Student: A methionine, sulfur and all, sits on a helix at this site, near a leucine and an isoleucine. The target is a GST N-terminal domain-containing protein from a Candidatus Bathyarchaeota archaeon, possibly just one domain of it, and the binder is a nanobody.

Target: MNDYVFKRSVRSIIRLTVRVLHRRLLVQMDSTKMRPRVYTLPDCPHCEALKGWLKVRGVEFEERAFDTDVQLEFIMRNMFGNPPILEVGSRVIPSEELFVDEALDEEKLREVLESEEE

Starting nanobody: QVQLVESGGGLVQAGGSLRLACIASGRDFNGHSMAWFRQAPGKEREFVAAIRRSDGSPYYGESVKGRFTISRDNAKNTVYLQMNRLKPEDTAVYFCAAPGLALDPDGGPYWTIFWGQGTQVTVSS

Backbone model:
Amino acid sequence: MNDYVFKRSVRSIIRLTVRVLHRRLLVQMDSTKMRPRVYTLPDCPHCEALKGWLKVRGVEFEERAFDTDVQLEFIMRNMFGNPPILEVGSRVIPSEELFVDEALDEEKLREVLESEEE
Amino acid sequence: QVQLVESGGGLVQAGGSLRLACIASGRDFNGHSMAWFRQAPGKEREFVAAIRRSDGSPYYGESVKGRFTISRDNAKNTVYLQMNRLKPEDTAVYFCAAPGLALDPDGGPYWTIFWGQGTQVTVSS
């Protein structure tokens, strides 16, 4: 067997192994604190837009109604802003930062979701 | 829209007790979680205690935990704050608060906090 072919095969295996290990580490960190939460109101077109965007991309998230109990949690945390509110780890992004001219800020959303750190 | 009125404030010696009441009226009183805040002169408003609408779970600020008890009587549309072992640093105007939705005539619903007008609590040495 040619040394070039052997070395090429080992390099490919090493690159795949590194990608798998990196993926597993990120998944472990995601399973601890990274699952997004989306806080919503009834009859809320912006809420449906955000949820739709996430679903199309296969992003798993927890939806919570922004009811009086959740509103209480937010005031106890000194957090304000209007639904939809996206929470990823320690980051809380309200509708006012998720939308530009009534449209989702997709660059902002990719930045928030792809950071995958606290 | 909910309207809130506090009562039961007054002057008390350190170590004493007071019971505040927040009587609510207007639409959908039972649809609100309820909280108490306080504000001393020249200071920012401080969270004191809260009670969840859904299950009645209470929450307390660190400075009052173990001394204050929040409770709710739905039949009387009233939330109580029992304040025991009062200290001079508990001196403040105490506000009842209810988070909820208000309607903007031009923009639809938005969330806000409905506040009472407050009741003075003064704890002397």
């Amino acid at each position: 067997m040619n040394d070039y072919v052997f070395k090429r095969s080992v390099r490919s295996i090493i690159r795949l192994t590194v990608r798998v290990l990196h993926r597993r580490l990120l998944v472990q960190m995601d399973s601890t604190k990274m699952r997004p939460r989306v806080y919503t109101l009834p009859d809320c077109p912006h809420c449906e837009a955000l949820k739709g965007w996430l679903k199309v991309r296969g992003v798993e998230f927890e939806e919570r109604a922004f009811d009086t109990d959740v509103q209480l949690e937010f005031i106890m945390r000194n957090m304000f802003g209007n639904p939809p509110i996206l929470e990823v780890g320690s980051r809380v992004i309200p509708s006012e930062e998720l939308f530009v001219d009534e449209a989702l800020d997709e660059e902002k959303l990719r930045e928030v979701l792809e950071s995958e750190e606290e | 829209q909910v309207q809130l009125v506090e009562s039961g404030g007054g002057l008390v010696q350190a170590g004493g007790s007071l019971r505040l009441a927040c009587i609510a009226s207007g639409r959908d009183f039972n649809g609100h979680s309820m909280a108490w805040f306080r504000q001393a002169p020249g200071k920012e408003r401080e969270f004191v205690a809260a009670i969840r609408r859904s299950d009645g779970s209470p929450y307390y600020g660190e400075s009052v935990k173990g001394r204050f008890t929040i409770s709710r009587d739905n039949a009387k549309n009233t939330v109580y704050l029992q304040m025991n072992r009062l200290k001079p640093e508990d001196t403040a105007v105490y506000f009842c608060a209810a988070p909820g939705l208000a309607l903007d005539p031009d923009g639809g619903p938005y969330w806000t906090i409905f506040w009472g007008q407050g009741t003075q609590v003064t704890v002397s040495s």

Tutor: Every structure and binding outcome here is computed, not measured. Numbering runs sequentially along each chain. That methionine is the target's Met76, and its helix includes Thr68, Asp69, Gln71, Leu72, Glu73 and Ile75. Each step swaps nanobody residues in the incumbent, the best design so far.

Student: Take Gly31Ala with Arg52Ile. Gly31 in CDR1 grazes the target's Thr68, and Arg52 in CDR2 forms a salt bridge with its Asp69. What happens?

Tutor: The pair is predicted to be damaging, and no reliable binding pose emerges. Losing the charge pairing is a plausible cause, but the swaps cannot be separated.

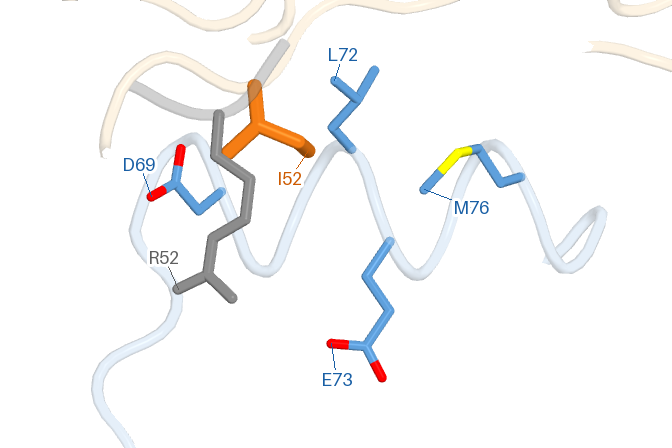
Arg52Ile near Asp69, Leu72, Glu73 and Met76, with the old side chain gray, the new one orange and target residues blue. In every panel, a dashed line is a polar contact in that particular model; the text counts only contacts that most of the models share.

Student: What about Ser54Glu in CDR2? The serine hydrogen-bonds to the target's Asp69.

Tutor: That is predicted to be advantageous and gives a new incumbent. The pose shifts, and Glu54 rests against the target's Thr68 and hydrogen-bonds to it. The nanobody's Ser33 loses its hydrogen bonds, but its Phe37 reaches the target's Phe80 and its Arg52 reaches Leu72. The longer, acidic side chain may favor this new seating.

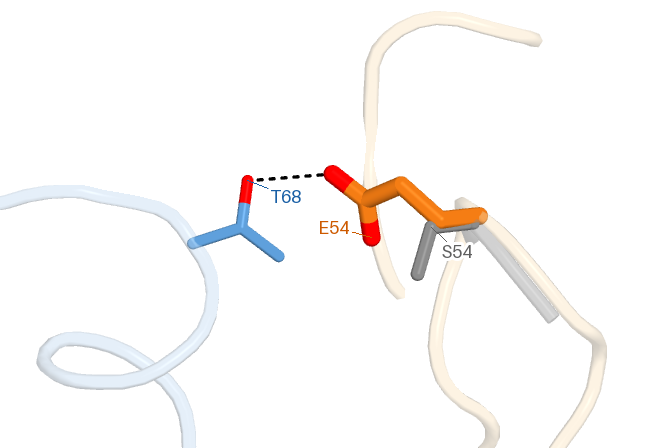
Ser54Glu beside the target's Thr68, with the old binder laid onto the new pose.

Student: And Tyr110Asn with Trp111Leu in CDR3? Tyr110 brushes the target's Leu41 and Asn82. Trp111 lies against Phe66, Gln71, Ile75, Phe80 and Gly81, with a backbone hydrogen bond to Asn82.

Tutor: Together they are predicted to be damaging. Asn110 makes no lasting contact, and Leu111 keeps only Phe66. Thinner coverage of the target's loops probably matters, though neither swap is isolated.

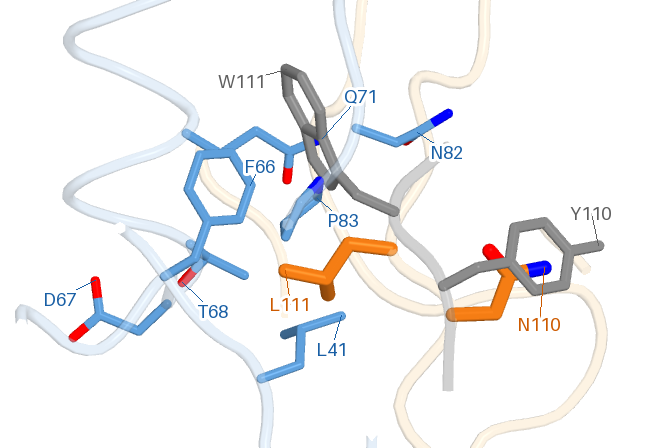
Tyr110Asn and Trp111Leu near the target's Leu41, Phe66, Gln71, Asn82 and Pro83.

Student: How does Glu54Ile fare, given that the glutamate hydrogen-bonds to the target's Thr68?

Tutor: The prediction is that it is damaging. The pose shifts, Ile54 lies against the target's Asp69, and the nanobody's Arg52 loses its salt bridge. Isoleucine's side chain cannot hydrogen-bond, which likely suits this polar end of the helix poorly.

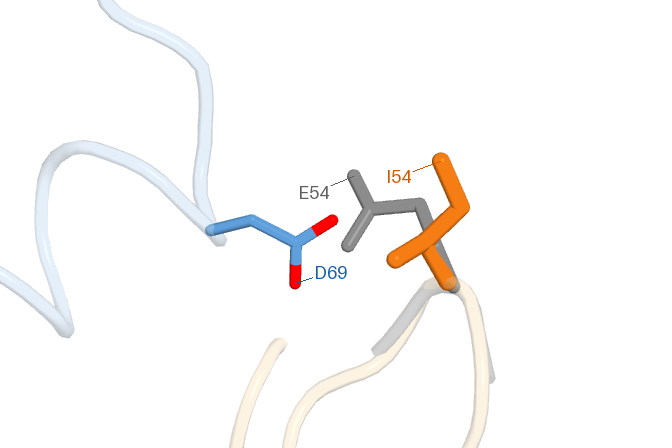
Glu54Ile beside the target's Asp69, with the old binder laid onto the new pose.

Student: Ser33 in CDR1 touches the target's Leu72. What does Ser33Asn do?

Tutor: It is predicted to be advantageous, so it joins Glu54 in the incumbent. Asn33 keeps Leu72 and hydrogen-bonds to the target's Thr68 backbone, while the nanobody's Tyr59 also reaches Leu72. The amide probably spans a gap that serine cannot in this pose.

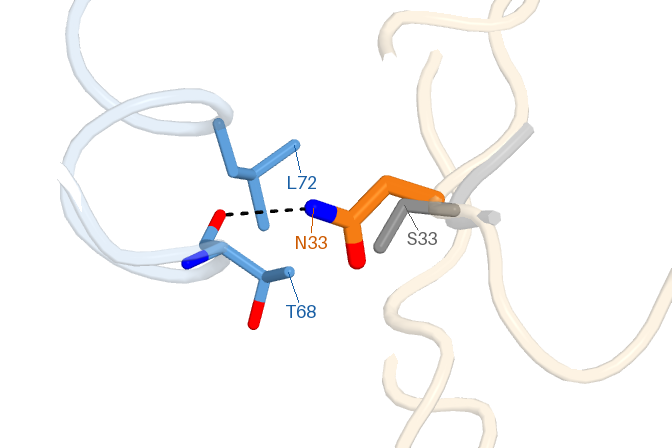
Ser33Asn beside the target's Thr68 and Leu72.

Student: What of Arg52Ala? The arginine pairs with the target's Asp69 and leans on Leu72.

Tutor: On its own, this swap is predicted to be damaging. Alanine only skims Leu72 and forms no salt bridge. Arginine seems useful both for its charge and for its long carbon stem.

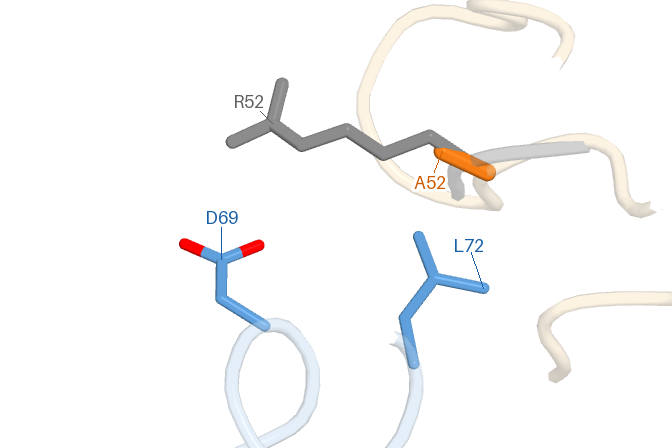
Arg52Ala near the target's Asp69 and Leu72.

Student: Consider Tyr59Ile with Ile113Trp. Tyr59 in CDR2 covers the target's Leu72 and Met76, and Ile113 in CDR3 meets Phe80.

Tutor: This combination is predicted to be severely damaging. Ile59 keeps the same partners, and Trp113 touches both Ile75 and Phe80. However, the nanobody's Trp111 loses its packing against Ile75 and Asn82, and its Leu101 leaves Leu41. The added bulk may displace CDR3, although Ile59 could share the blame.

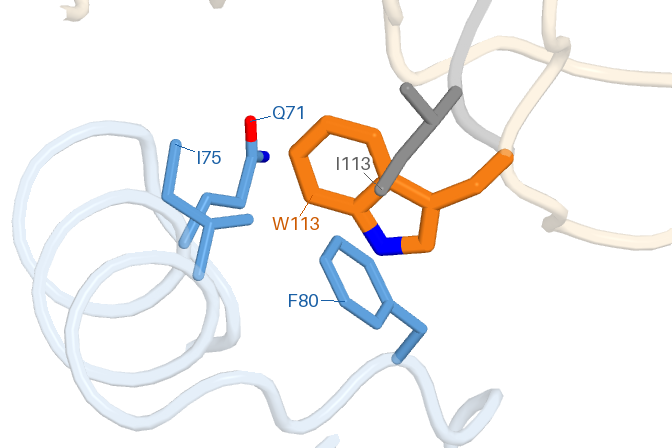
Ile113Trp near the target's Gln71, Ile75 and Phe80.

Student: Leu101 in CDR3 rests on the target's Leu41. How about Leu101Thr?

Tutor: It is predicted to be tolerated, with no real change, and the incumbent stays. Threonine finds no stable partner, so that leucine contact apparently contributes little here.

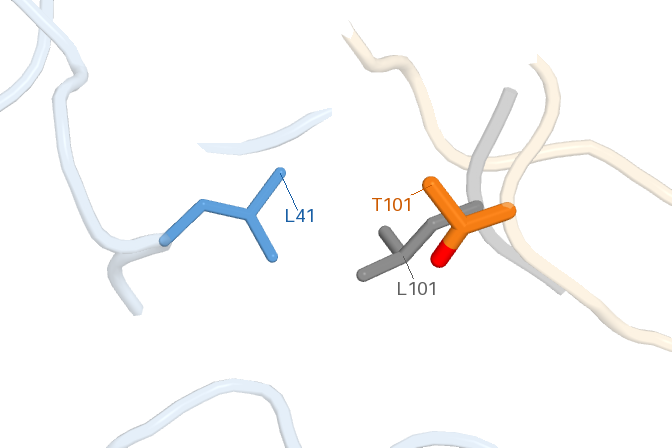
Leu101Thr near the target's Leu41.

Student: And Ile113His, where the isoleucine meets the target's Phe80?

Tutor: Histidine there is predicted to be damaging. It touches Ile75 and Phe80, but again the nanobody's Trp111 loses Ile75 and its Leu101 loses Leu41. Both rings tried at 113 accompany these losses, suggesting that a branched aliphatic side chain fits better.

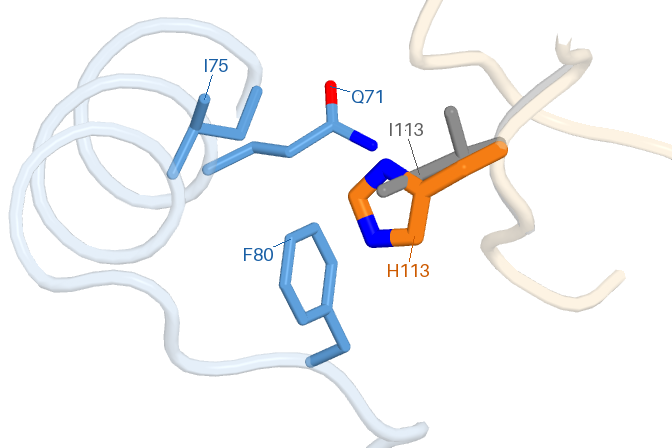
Ile113His near the target's Gln71, Ile75 and Phe80.

Student: What comes of Ala35Arg with Pro109Leu? Ala35 in CDR1 is just within reach of the target's Ile75, and Pro109 in CDR3 grazes Leu41.

Tutor: They are predicted to be heavily damaging, leaving no trustworthy pose. Arginine may force a large charged group against the helix's hydrophobic face, or losing proline may loosen CDR3. Either could be responsible.

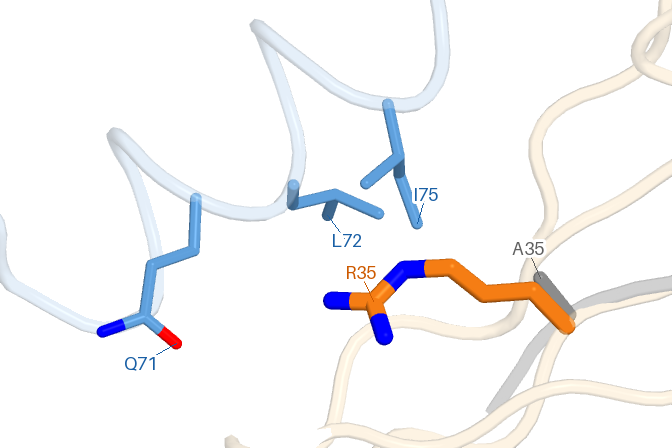
Ala35Arg near the target's Gln71, Leu72 and Ile75, with the variant laid onto the earlier design's pose.

Student: Take Leu101Ile with Trp111Pro. Leu101 touches the target's Leu41. Trp111 spans Phe66, Gln71, Ile75, Asn82 and Pro83, with hydrogen bonds to Gly81 and Asn82.

Tutor: The pair is predicted to be advantageous, and both swaps enter the incumbent. Ile101 contacts Leu41 and Phe66, while Pro111 keeps Phe66, Asn82 and Pro83. The nanobody's Asn33 gains a hydrogen bond to the target's Asp69, and its Ala50 settles against Leu72 and Met76.

Student: Why would that differ from leucine at 111?

Tutor: Leucine held only Phe66, whereas proline retains more of that patch and may stiffen CDR3. The accompanying swaps differ too, so proline cannot take the credit alone.

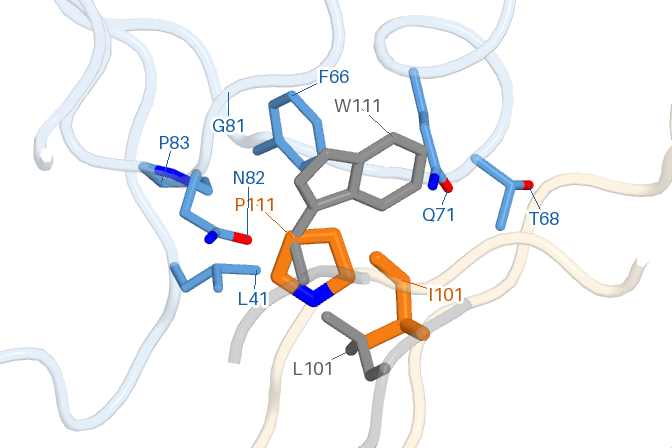
Leu101Ile and Trp111Pro near the target's Leu41, Phe66, Gln71, Asn82 and Pro83.

Student: Thr112 in CDR3 makes a backbone hydrogen bond with the target's Gln71. What about Thr112Tyr?

Tutor: That swap is predicted to be tolerated, without displacing the incumbent. The bond survives, as a backbone bond can. The nanobody's Ile101 gains the target's Asp67 and Thr68, while its Asn33 and Arg53 lose their bonds to Asp69, perhaps an even trade.

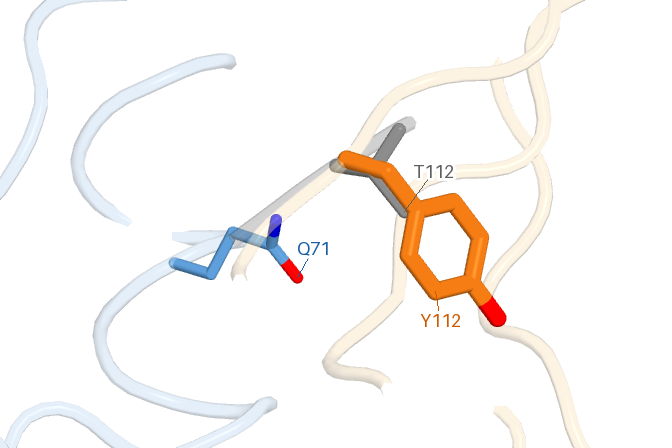
Thr112Tyr beside the target's Gln71.

Student: And Asn30Ser in CDR1, where the asparagine has no regular target partner?

Tutor: It is predicted to be neutral, and the incumbent stands. Serine also stays clear of the target, which probably explains the indifference.

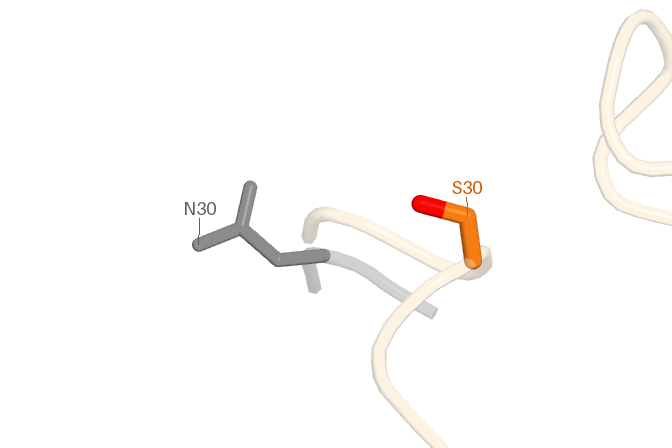
Asn30Ser, with the old binder laid onto the new pose and no target residue close enough to draw.

Student: How about Tyr59His with Gly100Ile? Tyr59 lies on the target's Met76, and Gly100 in CDR3 has a backbone hydrogen bond with Gln71.

Tutor: Both together are predicted to be tolerated, with no gain over the incumbent. Histidine still covers Met76, and Ile100 keeps the bond. Apparently another ring can serve at 59, and position 100 has room for a side chain.

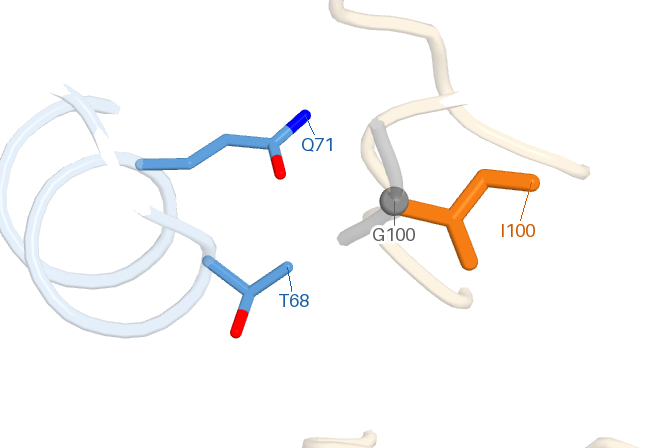
Gly100Ile near the target's Thr68 and Gln71.

Student: What about Gly100Ala with Thr112Tyr? Both old residues have backbone hydrogen bonds with the target's Gln71.

Tutor: Here the swaps are predicted to be neutral, so neither is kept. Both bonds persist, consistent with Gln71 relying mainly on the shape of the CDR3 backbone.

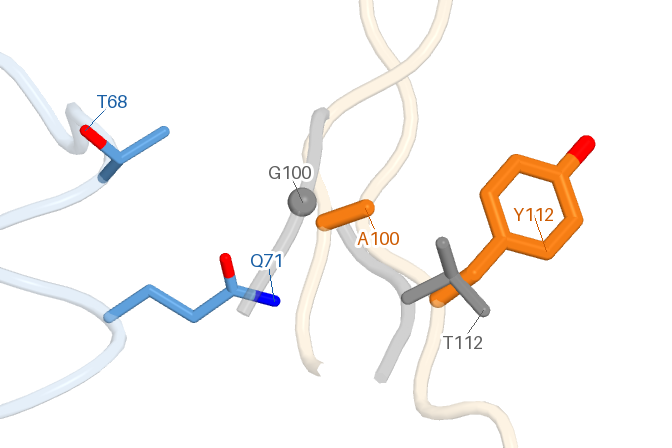
Gly100Ala and Thr112Tyr near the target's Thr68 and Gln71.

Student: Ala50 in CDR2 sits against the target's Leu72 and Met76. What does Ala50Gln do?

Tutor: Glutamine is predicted to be strongly damaging. It keeps Leu72 but loses Met76. The nanobody's Asn33 also loses its bond to the target's Thr68, and its Arg53 loses a salt bridge with Asp69. A longer, polar side chain probably pries open this snug hydrophobic contact.

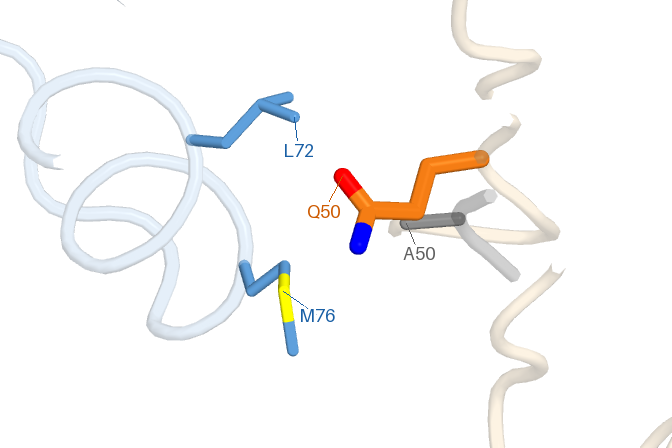
Ala50Gln beside the target's Leu72 and Met76.

Student: And Ile101Val with Thr112Ser? Ile101 touches the target's Leu41 and Phe66, and Thr112 has its backbone bond with Gln71.

Tutor: These are predicted to be damaging. Val101 holds no consistent contact, Ser112 only brushes Gln71, and the nanobody's Pro109 leaves the target's Pro42. CDR3 may sit more loosely. Threonine at 101 lost contact harmlessly in an earlier incumbent, so valine's shorter reach need not be the cause.

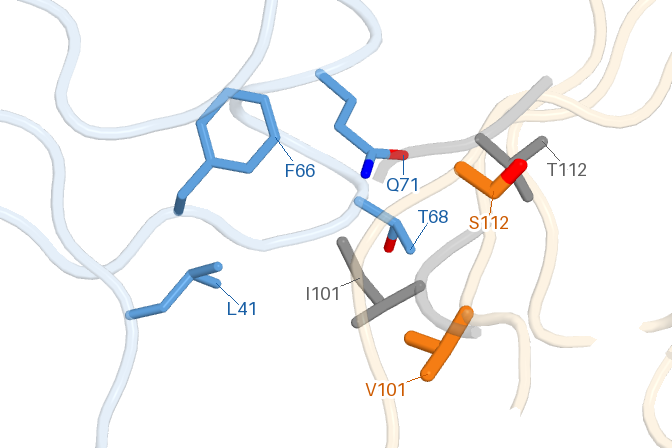
Ile101Val and Thr112Ser near the target's Leu41, Phe66, Thr68 and Gln71.

Student: Which design is best overall?

Tutor: The incumbent carrying Ser33Asn, Ser54Glu, Leu101Ile and Trp111Pro. It is predicted to be far better than the start, though its modelled interface is only moderately certain.

Final nanobody: QVQLVESGGGLVQAGGSLRLACIASGRDFNGHNMAWFRQAPGKEREFVAAIRREDGSPYYGESVKGRFTISRDNAKNTVYLQMNRLKPEDTAVYFCAAPGIALDPDGGPYPTIFWGQGTQVTVSS

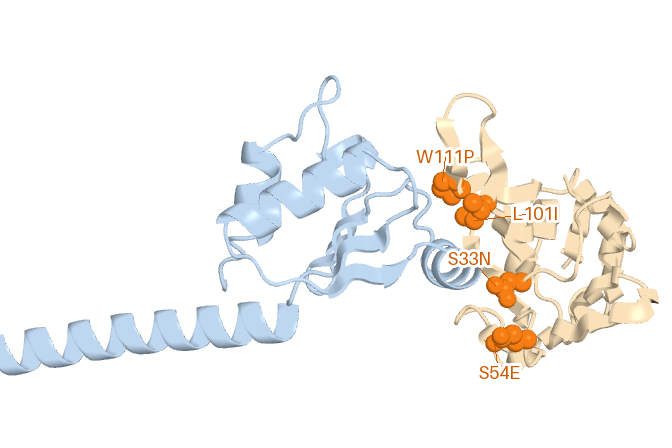
The whole final complex, with the target pale blue, the binder pale orange and side chains that differ from the start as orange spheres.

Student: So what does this target want from a binder?

Tutor: The predictions favor close, nonpolar cover for the target's Leu72, Ile75, Met76 and Phe80. The nanobody supplies a small Ala50, framework Phe37 and Phe47, a ring at 59, Pro99 and an aliphatic Ile113.

The helix's polar residues call for complementary partners. In the final model, the nanobody's Asn33 hydrogen-bonds to the target's Thr68 and Asp69, while its Arg53 and Arg52 pair with Asp69 and Glu73 respectively. Glutamate is favored at 54, although its Thr68 contact does not persist in that model.

In CDR3, the predictions favor backbone bonds from positions 100 and 112 to the target's Gln71, with Ile101 and Pro111 together covering its Leu41, Phe66, Asn82 and Pro83. They argue against a long polar side chain at 50, removing arginine from 52, isoleucine at 54, rings at 113 and, less certainly, a large charged residue at 35.